# Side-chain changes in a minibinder for a Galactobacillus timonensis MG284/MPN403 family protein

A phenylalanine ends the target chain, placing an aromatic ring beside a site of helices and short loops that mixes hydrophobic and charged side chains. The target is an MG284/MPN403 family protein from Galactobacillus timonensis, possibly a single domain of it, and the binder is a 79-residue minibinder with three helices. All structures are predicted, and statements about binding rest on their computed interfaces, not on measurement.

Target sequence: MADNKSTVKTQAEKVAEAKRDDTIMRHLGEVSRACSRNVDLANTLGPGSMIVSPQKLADDTKFIAILQRAVQDLPPKYRLIIEKEYLSISEKGWYKQYFPRSSYAKAKREAVKLVLDILHIDRF

Starting binder: MTEEERKEYRKYLEKERKFLKFYLLPFSGLTKEQIIEKYKERPNSKYSITNQDRIEFFEIIFDALEFVEKELEELEREE

A model of the two together, with the target as the first chain:
Amino acid sequence: MADNKSTVKTQAEKVAEAKRDDTIMRHLGEVSRACSRNVDLANTLGPGSMIVSPQKLADDTKFIAILQRAVQDLPPKYRLIIEKEYLSISEKGWYKQYFPRSSYAKAKREAVKLVLDILHIDRF
Amino acid sequence: MTEEERKEYRKYLEKERKFLKFYLLPFSGLTKEQIIEKYKERPNSKYSITNQDRIEFFEIIFDALEFVEKELEELEREE
């Protein structure tokens, strides 16, 4: 039997990769929400009352825009998962109305992997 | 800054460092300039996001980590 070179992953490697990807995506979600709060506050209070520097606000705006563009590149099924599970705070079990329980974990891992691939965060 | 404010700031910075290092783990062993050059060398994909978008996203994250590391070093020196 011909052995594929390093493309075959052990179960332990697959689990570790999925956990790392989940951690990265959850942090991106936390940062995205913080950036959105800063932008919302700046819009509400006006530019002269800004608590954060103009450069930080520009960076936060750019971060949100780029992340949203990557999310918009996702197929609709995966986009829903990223938006509900990672980018917003949703009710526990929100996915049960949309996905069979048996398939959600796999779809979630696929969605996260794809958005990170689009951003090239885990690929050099 | 009071001692209590300093301790809370340090806790915040340490939490941020942990998360930012997780982002940057795939880039381990590369300098900022090396990572940017690798993005420039890649062909753009068919997605709407571009390599320039990826560079800008990376720079925001990298610069945030540099700031956090610098701030933690400054707090340590003041002790």

Each step changes the binder and is compared with the running best, initially the starting design.

## Step 1: R42Q/I49V

Both positions lie in the loop between binder helices 2 and 3. R42 hydrogen-bonds to target H120 and the R123 backbone, while I49 packs against target I66 and I118 and bonds to D73 through its backbone.

The pair is predicted to strengthen binding and becomes the running best. Q42 rests on target F124, and V49 keeps D73 and I118 while trading I66 for R69 and A70. Valine may seat the loop more closely, although neither change is isolated.

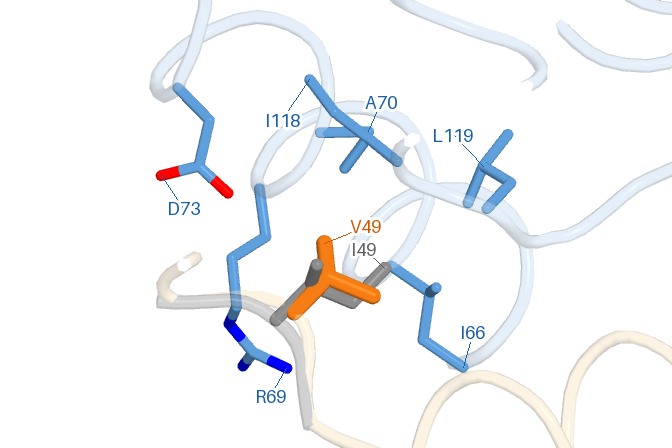
I49V beside target I66, R69, A70, D73 and I118, with the old side chain gray, the new one orange and target residues blue. In every panel, a dashed line is a polar contact in that particular model; the text counts only contacts that most of the models share.

## Step 2: Y23F/Q42R

Y23, in helix 1, lies against target I24 and L28, and loop residue Q42 against target F124.

This variant is expected to be a weaker binder and is dropped. F23 touches target H27 and L28, and R42 returns to H120 and the R123 backbone. Lost hydrophobic contact, including that of binder F57 with target I121, may outweigh the restored hydrogen bond.

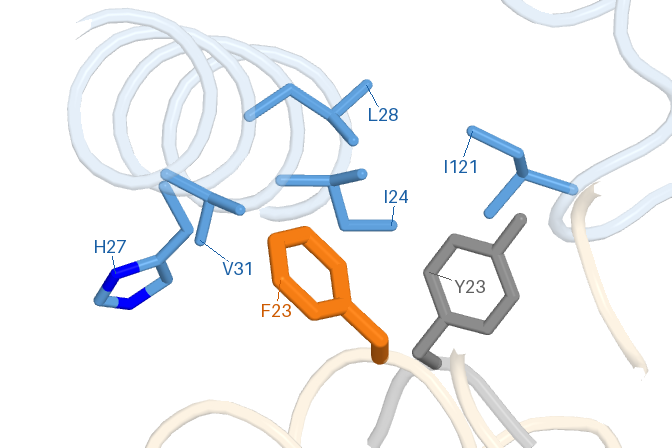
Y23F near target I24, H27 and L28.

## Step 3: L25F/E56R/F57I

L25 in helix 1 only grazes target R20. In helix 3, E56 forms a salt bridge with target K62, and F57 reaches target L28, F63, I66, L119 and I121.

Predicted binding stays about the same, so the running best stands. F25 remains peripheral, R56 pairs with target D59, and I57 touches only F63 and I66. The broad reach of the F57 ring appears dispensable, unless the other changes compensate.

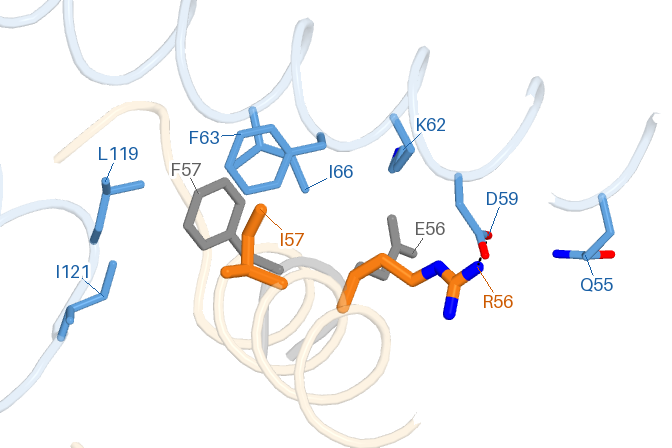
F57I and E56R near target D59, K62, F63 and I66.

## Step 4: R54I

R54, in helix 3, hydrogen-bonds to the backbone of target I118 and lies along L119 and H120.

Isoleucine is predicted to leave binding essentially unchanged and is not adopted. It loses the hydrogen bond but still covers L119 and H120, suggesting that packing supplies much of this position's contribution.

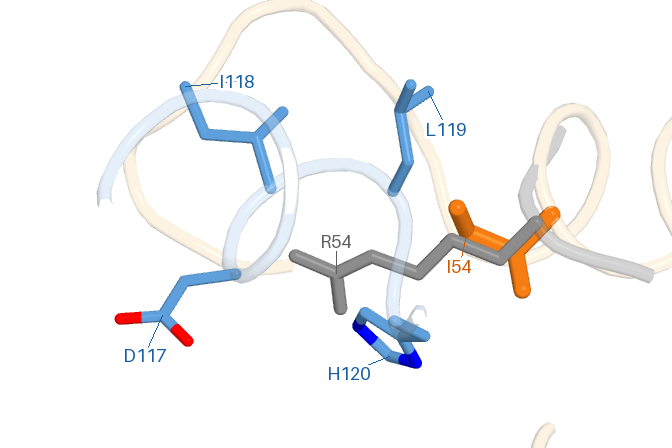
R54I beside target I118, L119 and H120.

## Step 5: E16L/K38M/V49W

E16 in helix 1 hydrogen-bonds to target H27, and K38 in helix 2 leans on target F124. Loop residue V49 sits among target R69, A70 and I118.

Together the changes are predicted to weaken binding greatly, and they are discarded. No reliable complex emerges, so new contacts cannot be assigned. Tryptophan may be too bulky for the valine site, but the other changes could contribute.

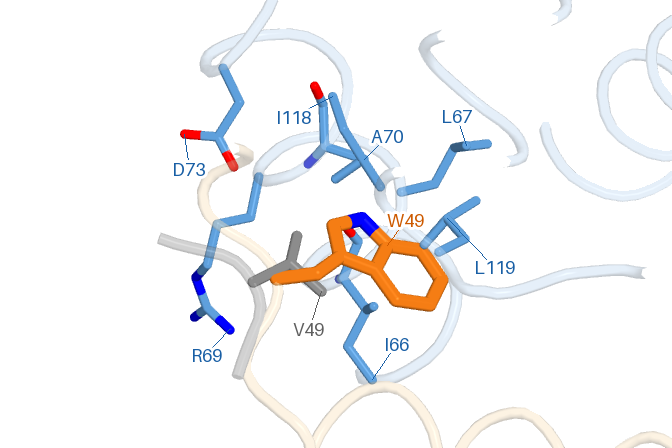
V49W laid onto the earlier design's pose, near target R69, A70 and I118.

## Step 6: V49A

This change removes the two methyl groups from V49, which packs against target R69, A70 and I118 and bonds to D73 through its backbone.

A much weaker binder is expected, and valine stays. Again the prediction finds no dependable pose. Since alanine could make the same backbone bond, the likely deficit is hydrophobic filling, which both valine and isoleucine provide.

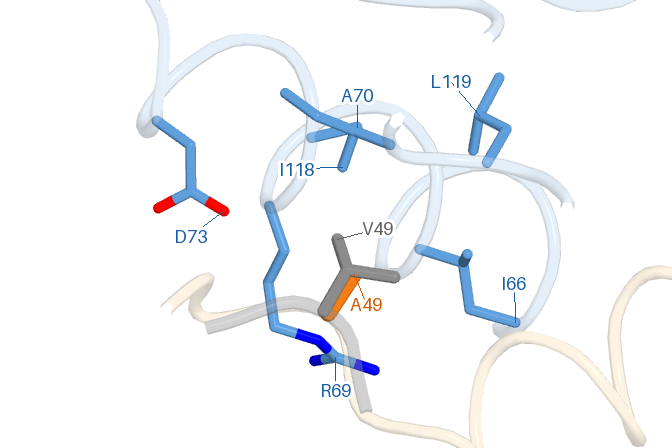
V49A near target R69, A70, D73 and I118.

## Step 7: Y12N/L20I/F57A

Y12 and L20, in helix 1, have no consistent contact with the target. F57 in helix 3 spans target L28, F63, I66, L119 and I121.

The resulting design is expected to be a stronger binder, and all three changes are carried forward. N12 and I20 make no steady contacts either, A57 touches only target F63, and binder I61 now meets F63 too. Removing the ring may let helix 3 settle differently, though indirect effects from helix 1 cannot be excluded.

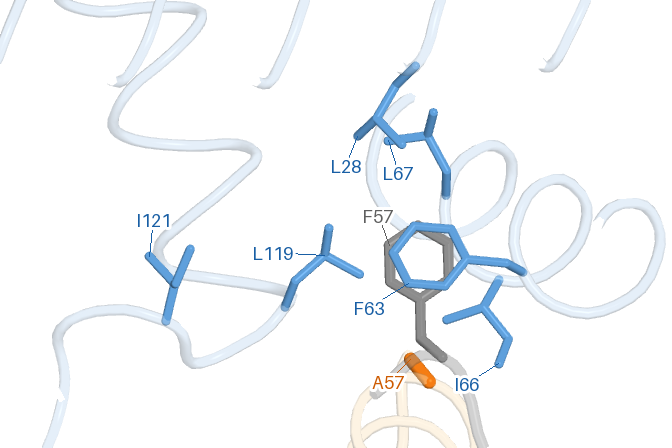
F57A near target L28, F63, I66, L119 and I121.

## Step 8: I60P

I60, within helix 3, lies across target D59, K62 and F63.

Proline here is predicted to weaken binding sharply and is not kept. P60 retains only D59, and binder A57 and I61 also lose F63. Proline lacks the amide hydrogen that a helix needs, so local distortion probably compounds the lost packing.

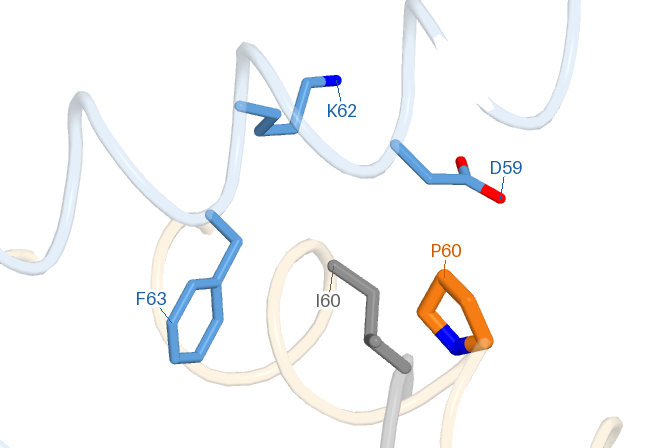
I60P beside target D59, K62 and F63.

## Step 9: E56T/I60V

These helix 3 residues lie a turn apart. E56 touches target K62, and I60 touches D59, K62 and F63.

The variant is expected to be a far weaker binder, leaving the running best in place. T56 contacts K62 and I66, while V60 keeps D59 and F63 but loses K62. Shorter reach, a lost negative charge and threonine's poor helix preference are all plausible causes.

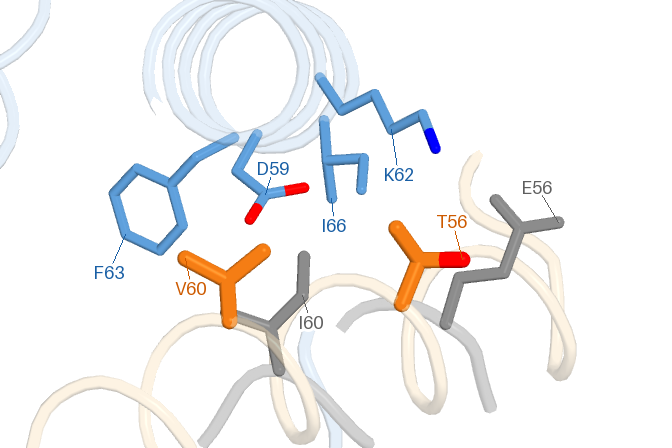
I60V and E56T near target D59, K62, F63 and I66.

## Step 10: E16R/I61G

E16 in helix 1 now forms a salt bridge with target K56, and I61 in helix 3 packs against target F63.

The two changes are predicted to weaken binding severely and are set aside. Neither new residue holds a steady contact. Arginine puts positive charge near a lysine, while glycine removes a hydrophobic side chain and may loosen the helix, so either could be responsible.

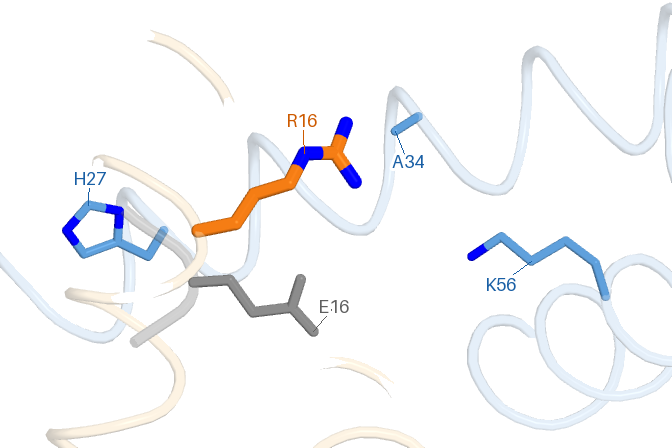
E16R near target H27, A34 and K56.

## Step 11: S28L

Binder S28, at the end of helix 1, makes no regular contact with the target.

Leucine is predicted to strengthen binding, and this design becomes the running best. Binder L28 packs against target I24 and F124, and the pose shifts, bringing binder M1, E5 and Y9 onto target I51, L45 and L41, respectively. Some contacts go, including binder F27 with target F124. A hydrophobic bridge at one end of helix 1 appears to favor a placement that also engages the other end.

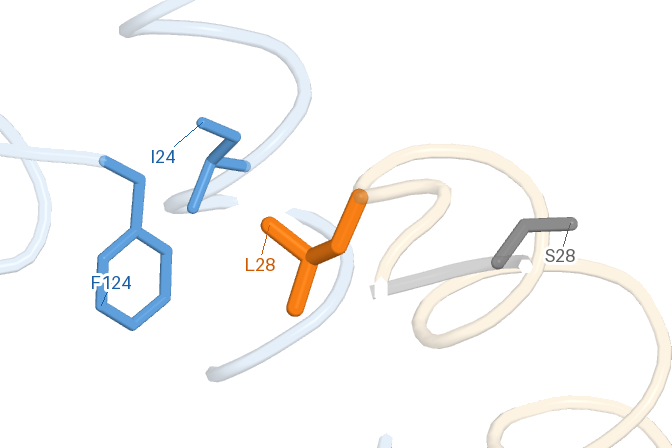
S28L near target I24 and F124, with the old binder laid onto the new pose.

## Step 12: F19H/Y23G/Y39L

In helix 1, F19 rests on target E30 and Y23 on target H27. Y39 in helix 2 covers target H120 and F124 and hydrogen-bonds to the L119 backbone.

This combination is expected to be a weaker binder and is not retained. H19 adds a hydrogen bond to H27, but G23 hardly reaches that residue, L39 lacks the backbone bond, and binder L28 loses target I24 and F124. Reduced aromatic packing may explain the net loss.

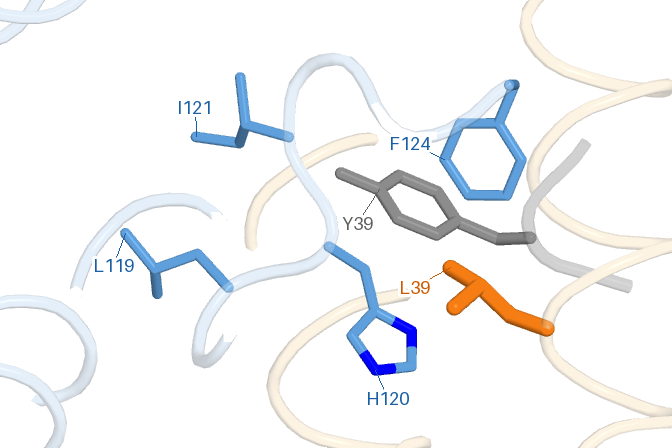
Y39L beside target L119, H120 and F124.

## Step 13: F58V

F58, in helix 3, packs against target I121 and F124.

The change is predicted to weaken binding, so phenylalanine remains. V58 has no steady contact, and the pose shifts, detaching binder M1, E5 and Y9. Valine is probably too short to reach the target's hydrophobic tail.

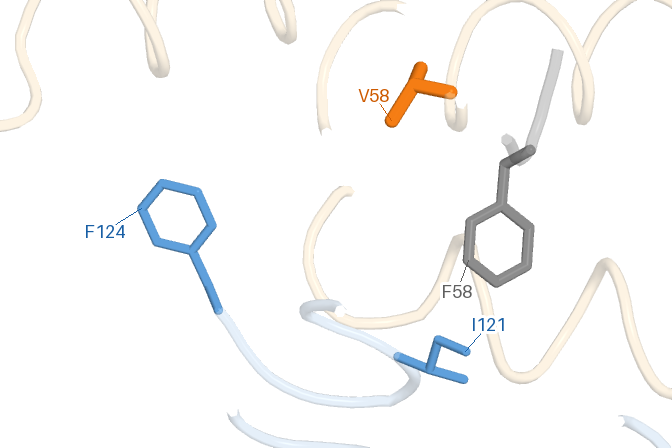
F58V near target I121 and F124.

## Step 14: E16M/F19H

In helix 1, E16 touches target A34, hydrogen-bonds to N38 and pairs with K56, although the like-charged D60 is close. F19 lies on target E30.

A far weaker binder is expected, and neither change is kept. M16 only brushes target V31 and A34, H19 bonds to H27, and the binder's N-terminal contacts disappear as the pose moves. Losing the glutamate's polar interactions is a plausible cause, but F19H is not separated from it.

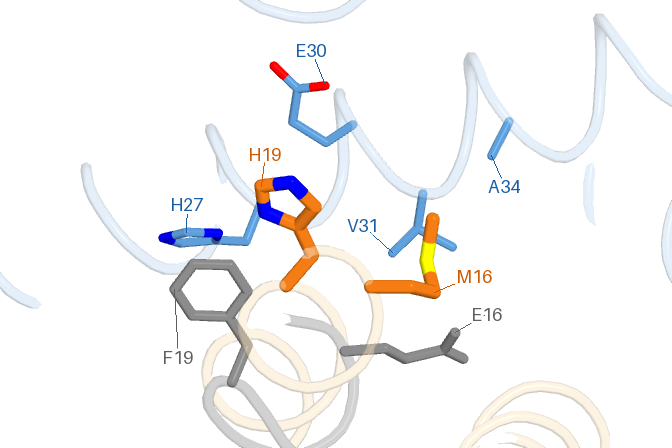
E16M and F19H near target H27, E30, V31 and A34, with the old binder laid onto the new pose.

## Step 15: Y47N/F67W

Loop residue Y47 hydrogen-bonds to target D117 and packs against it and I118. F67 in helix 3 lies on target K56.

Binding is predicted to remain about level, and the running best is unchanged. N47 keeps only I118, while W67 extends to target N38 as well as K56. Either both positions are tolerant or their effects offset.

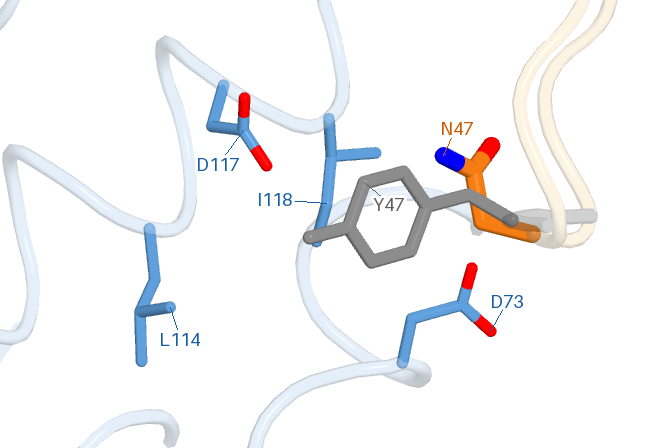
Y47N near target D117 and I118.

## Step 16: Y23H/L28H/A64R

In helix 1, Y23 touches target H27, and binder L28 bridges target I24 and F124. A64 in helix 3 just reaches target K56.

These changes are predicted to weaken binding substantially and are dropped. In a shifted pose, H23 moves to target I121 and D122, H28 has no stable partner, and R64 sits near K56. Charge repulsion and loss of the leucine bridge could both contribute.

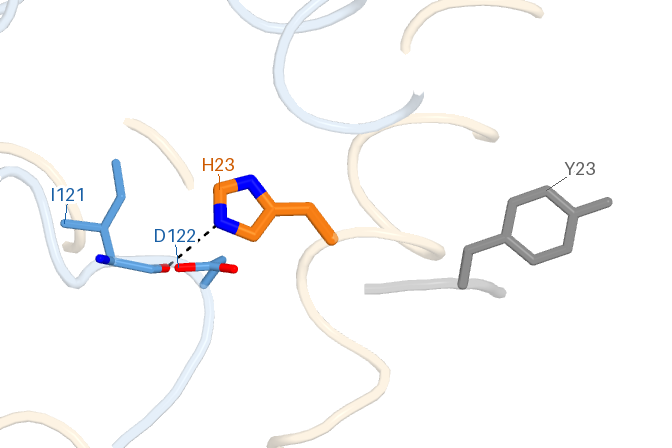
Y23H near target I121 and D122, with the old binder laid onto the new pose.

## Step 17: E8D/Y9D/A64I

In helix 1, E8 has no steady partner, whereas Y9 packs against target L41, I51 and V52 and hydrogen-bonds to the I51 backbone. A64 in helix 3 skims target K56.

The design is expected to be a much weaker binder and is not pursued. It yields no trustworthy pose. Aspartate is poorly suited to the hydrophobic patch around Y9 and to helices generally, though A64I may also matter.

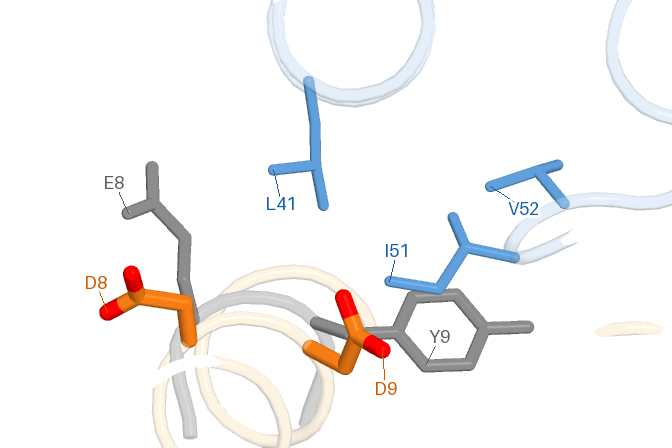
Y9D and E8D laid onto the earlier design's pose, near target L41, I51 and V52.

## Step 18: A57V

A57, in helix 3, sits against target F63 and I66.

Valine is predicted to weaken binding markedly, so alanine stays. V57 touches the same residues, but the pose shifts and binder M1, E5 and Y9 disengage. The local contacts do not explain the size of the loss. Since phenylalanine and isoleucine fit earlier designs, any need for a small residue is probably specific to the current pose.

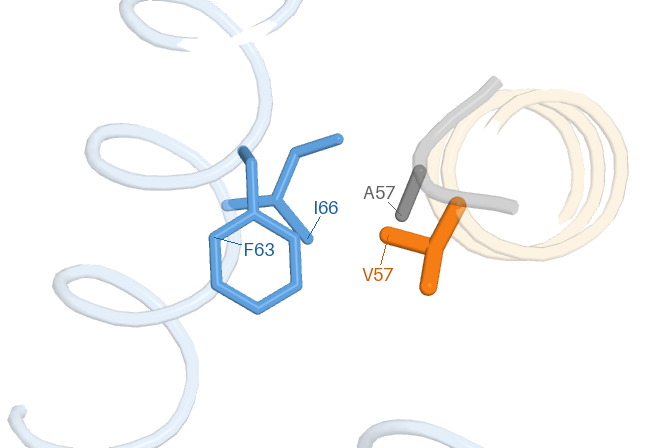
A57V beside target F63 and I66.

## Step 19: I20F/F27V/E56A

In helix 1, I20 grazes target V31, and F27 spreads over target R20, T23, I24 and H27. E56 in helix 3 forms a salt bridge with target K62.

The variant is expected to be a far weaker binder and is discarded. F20 remains marginal, V27 holds no contact, A56 scarcely touches K62 and I66, and the pose shifts. The missing ring and salt bridge are both likely contributors.

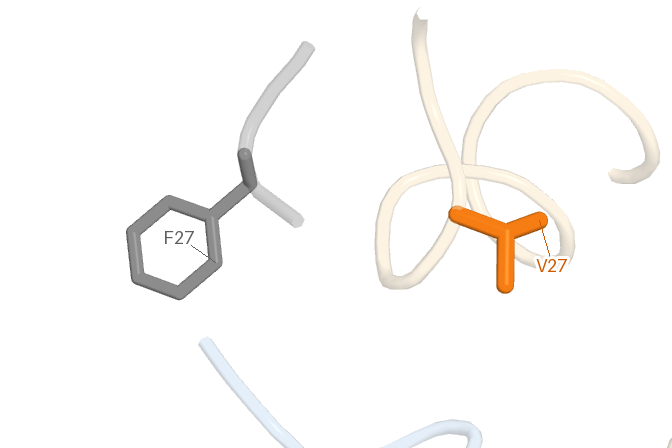
F27V with the old binder laid onto the new pose and no target residue close enough to be drawn.

## The final design

The best design comes from step 11 and carries Y12N/L20I/S28L/R42Q/I49V/F57A. It has a confidently predicted interface and is expected to be a far stronger binder than the starting design.

Final binder: MTEEERKEYRKNLEKERKFIKFYLLPFLGLTKEQIIEKYKEQPNSKYSVTNQDRIEAFEIIFDALEFVEKELEELEREE

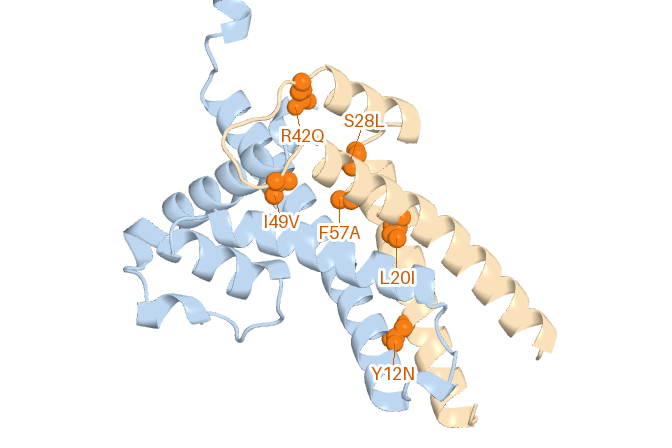
The whole final complex, with the target pale blue, the binder pale orange and side chains that differ from the start as orange spheres.

## What the predictions favor against this target

Single changes give the clearest guidance. The predictions favor hydrophobic cover around target F124, from a leucine at binder position 28 that also reaches target I24 and a phenylalanine at 58 that also reaches target I121. Position 49 needs a medium-sized branched side chain against target R69, A70 and I118. Facing target F63, the final pose prefers alanine at 57 and isoleucine at 60, while position 54 appears to accept arginine or isoleucine.

Combined changes suggest, less certainly, keeping aromatic rings at binder positions 9, 27 and 39, glutamate at 16 opposite target N38 and K56, and hydrophobic packing at 61. The predictions disfavor proline or glycine in the contacting helices, positive charge near target K56, polar residues on the hydrophobic patches, and shortening the side chain at 49 or 58.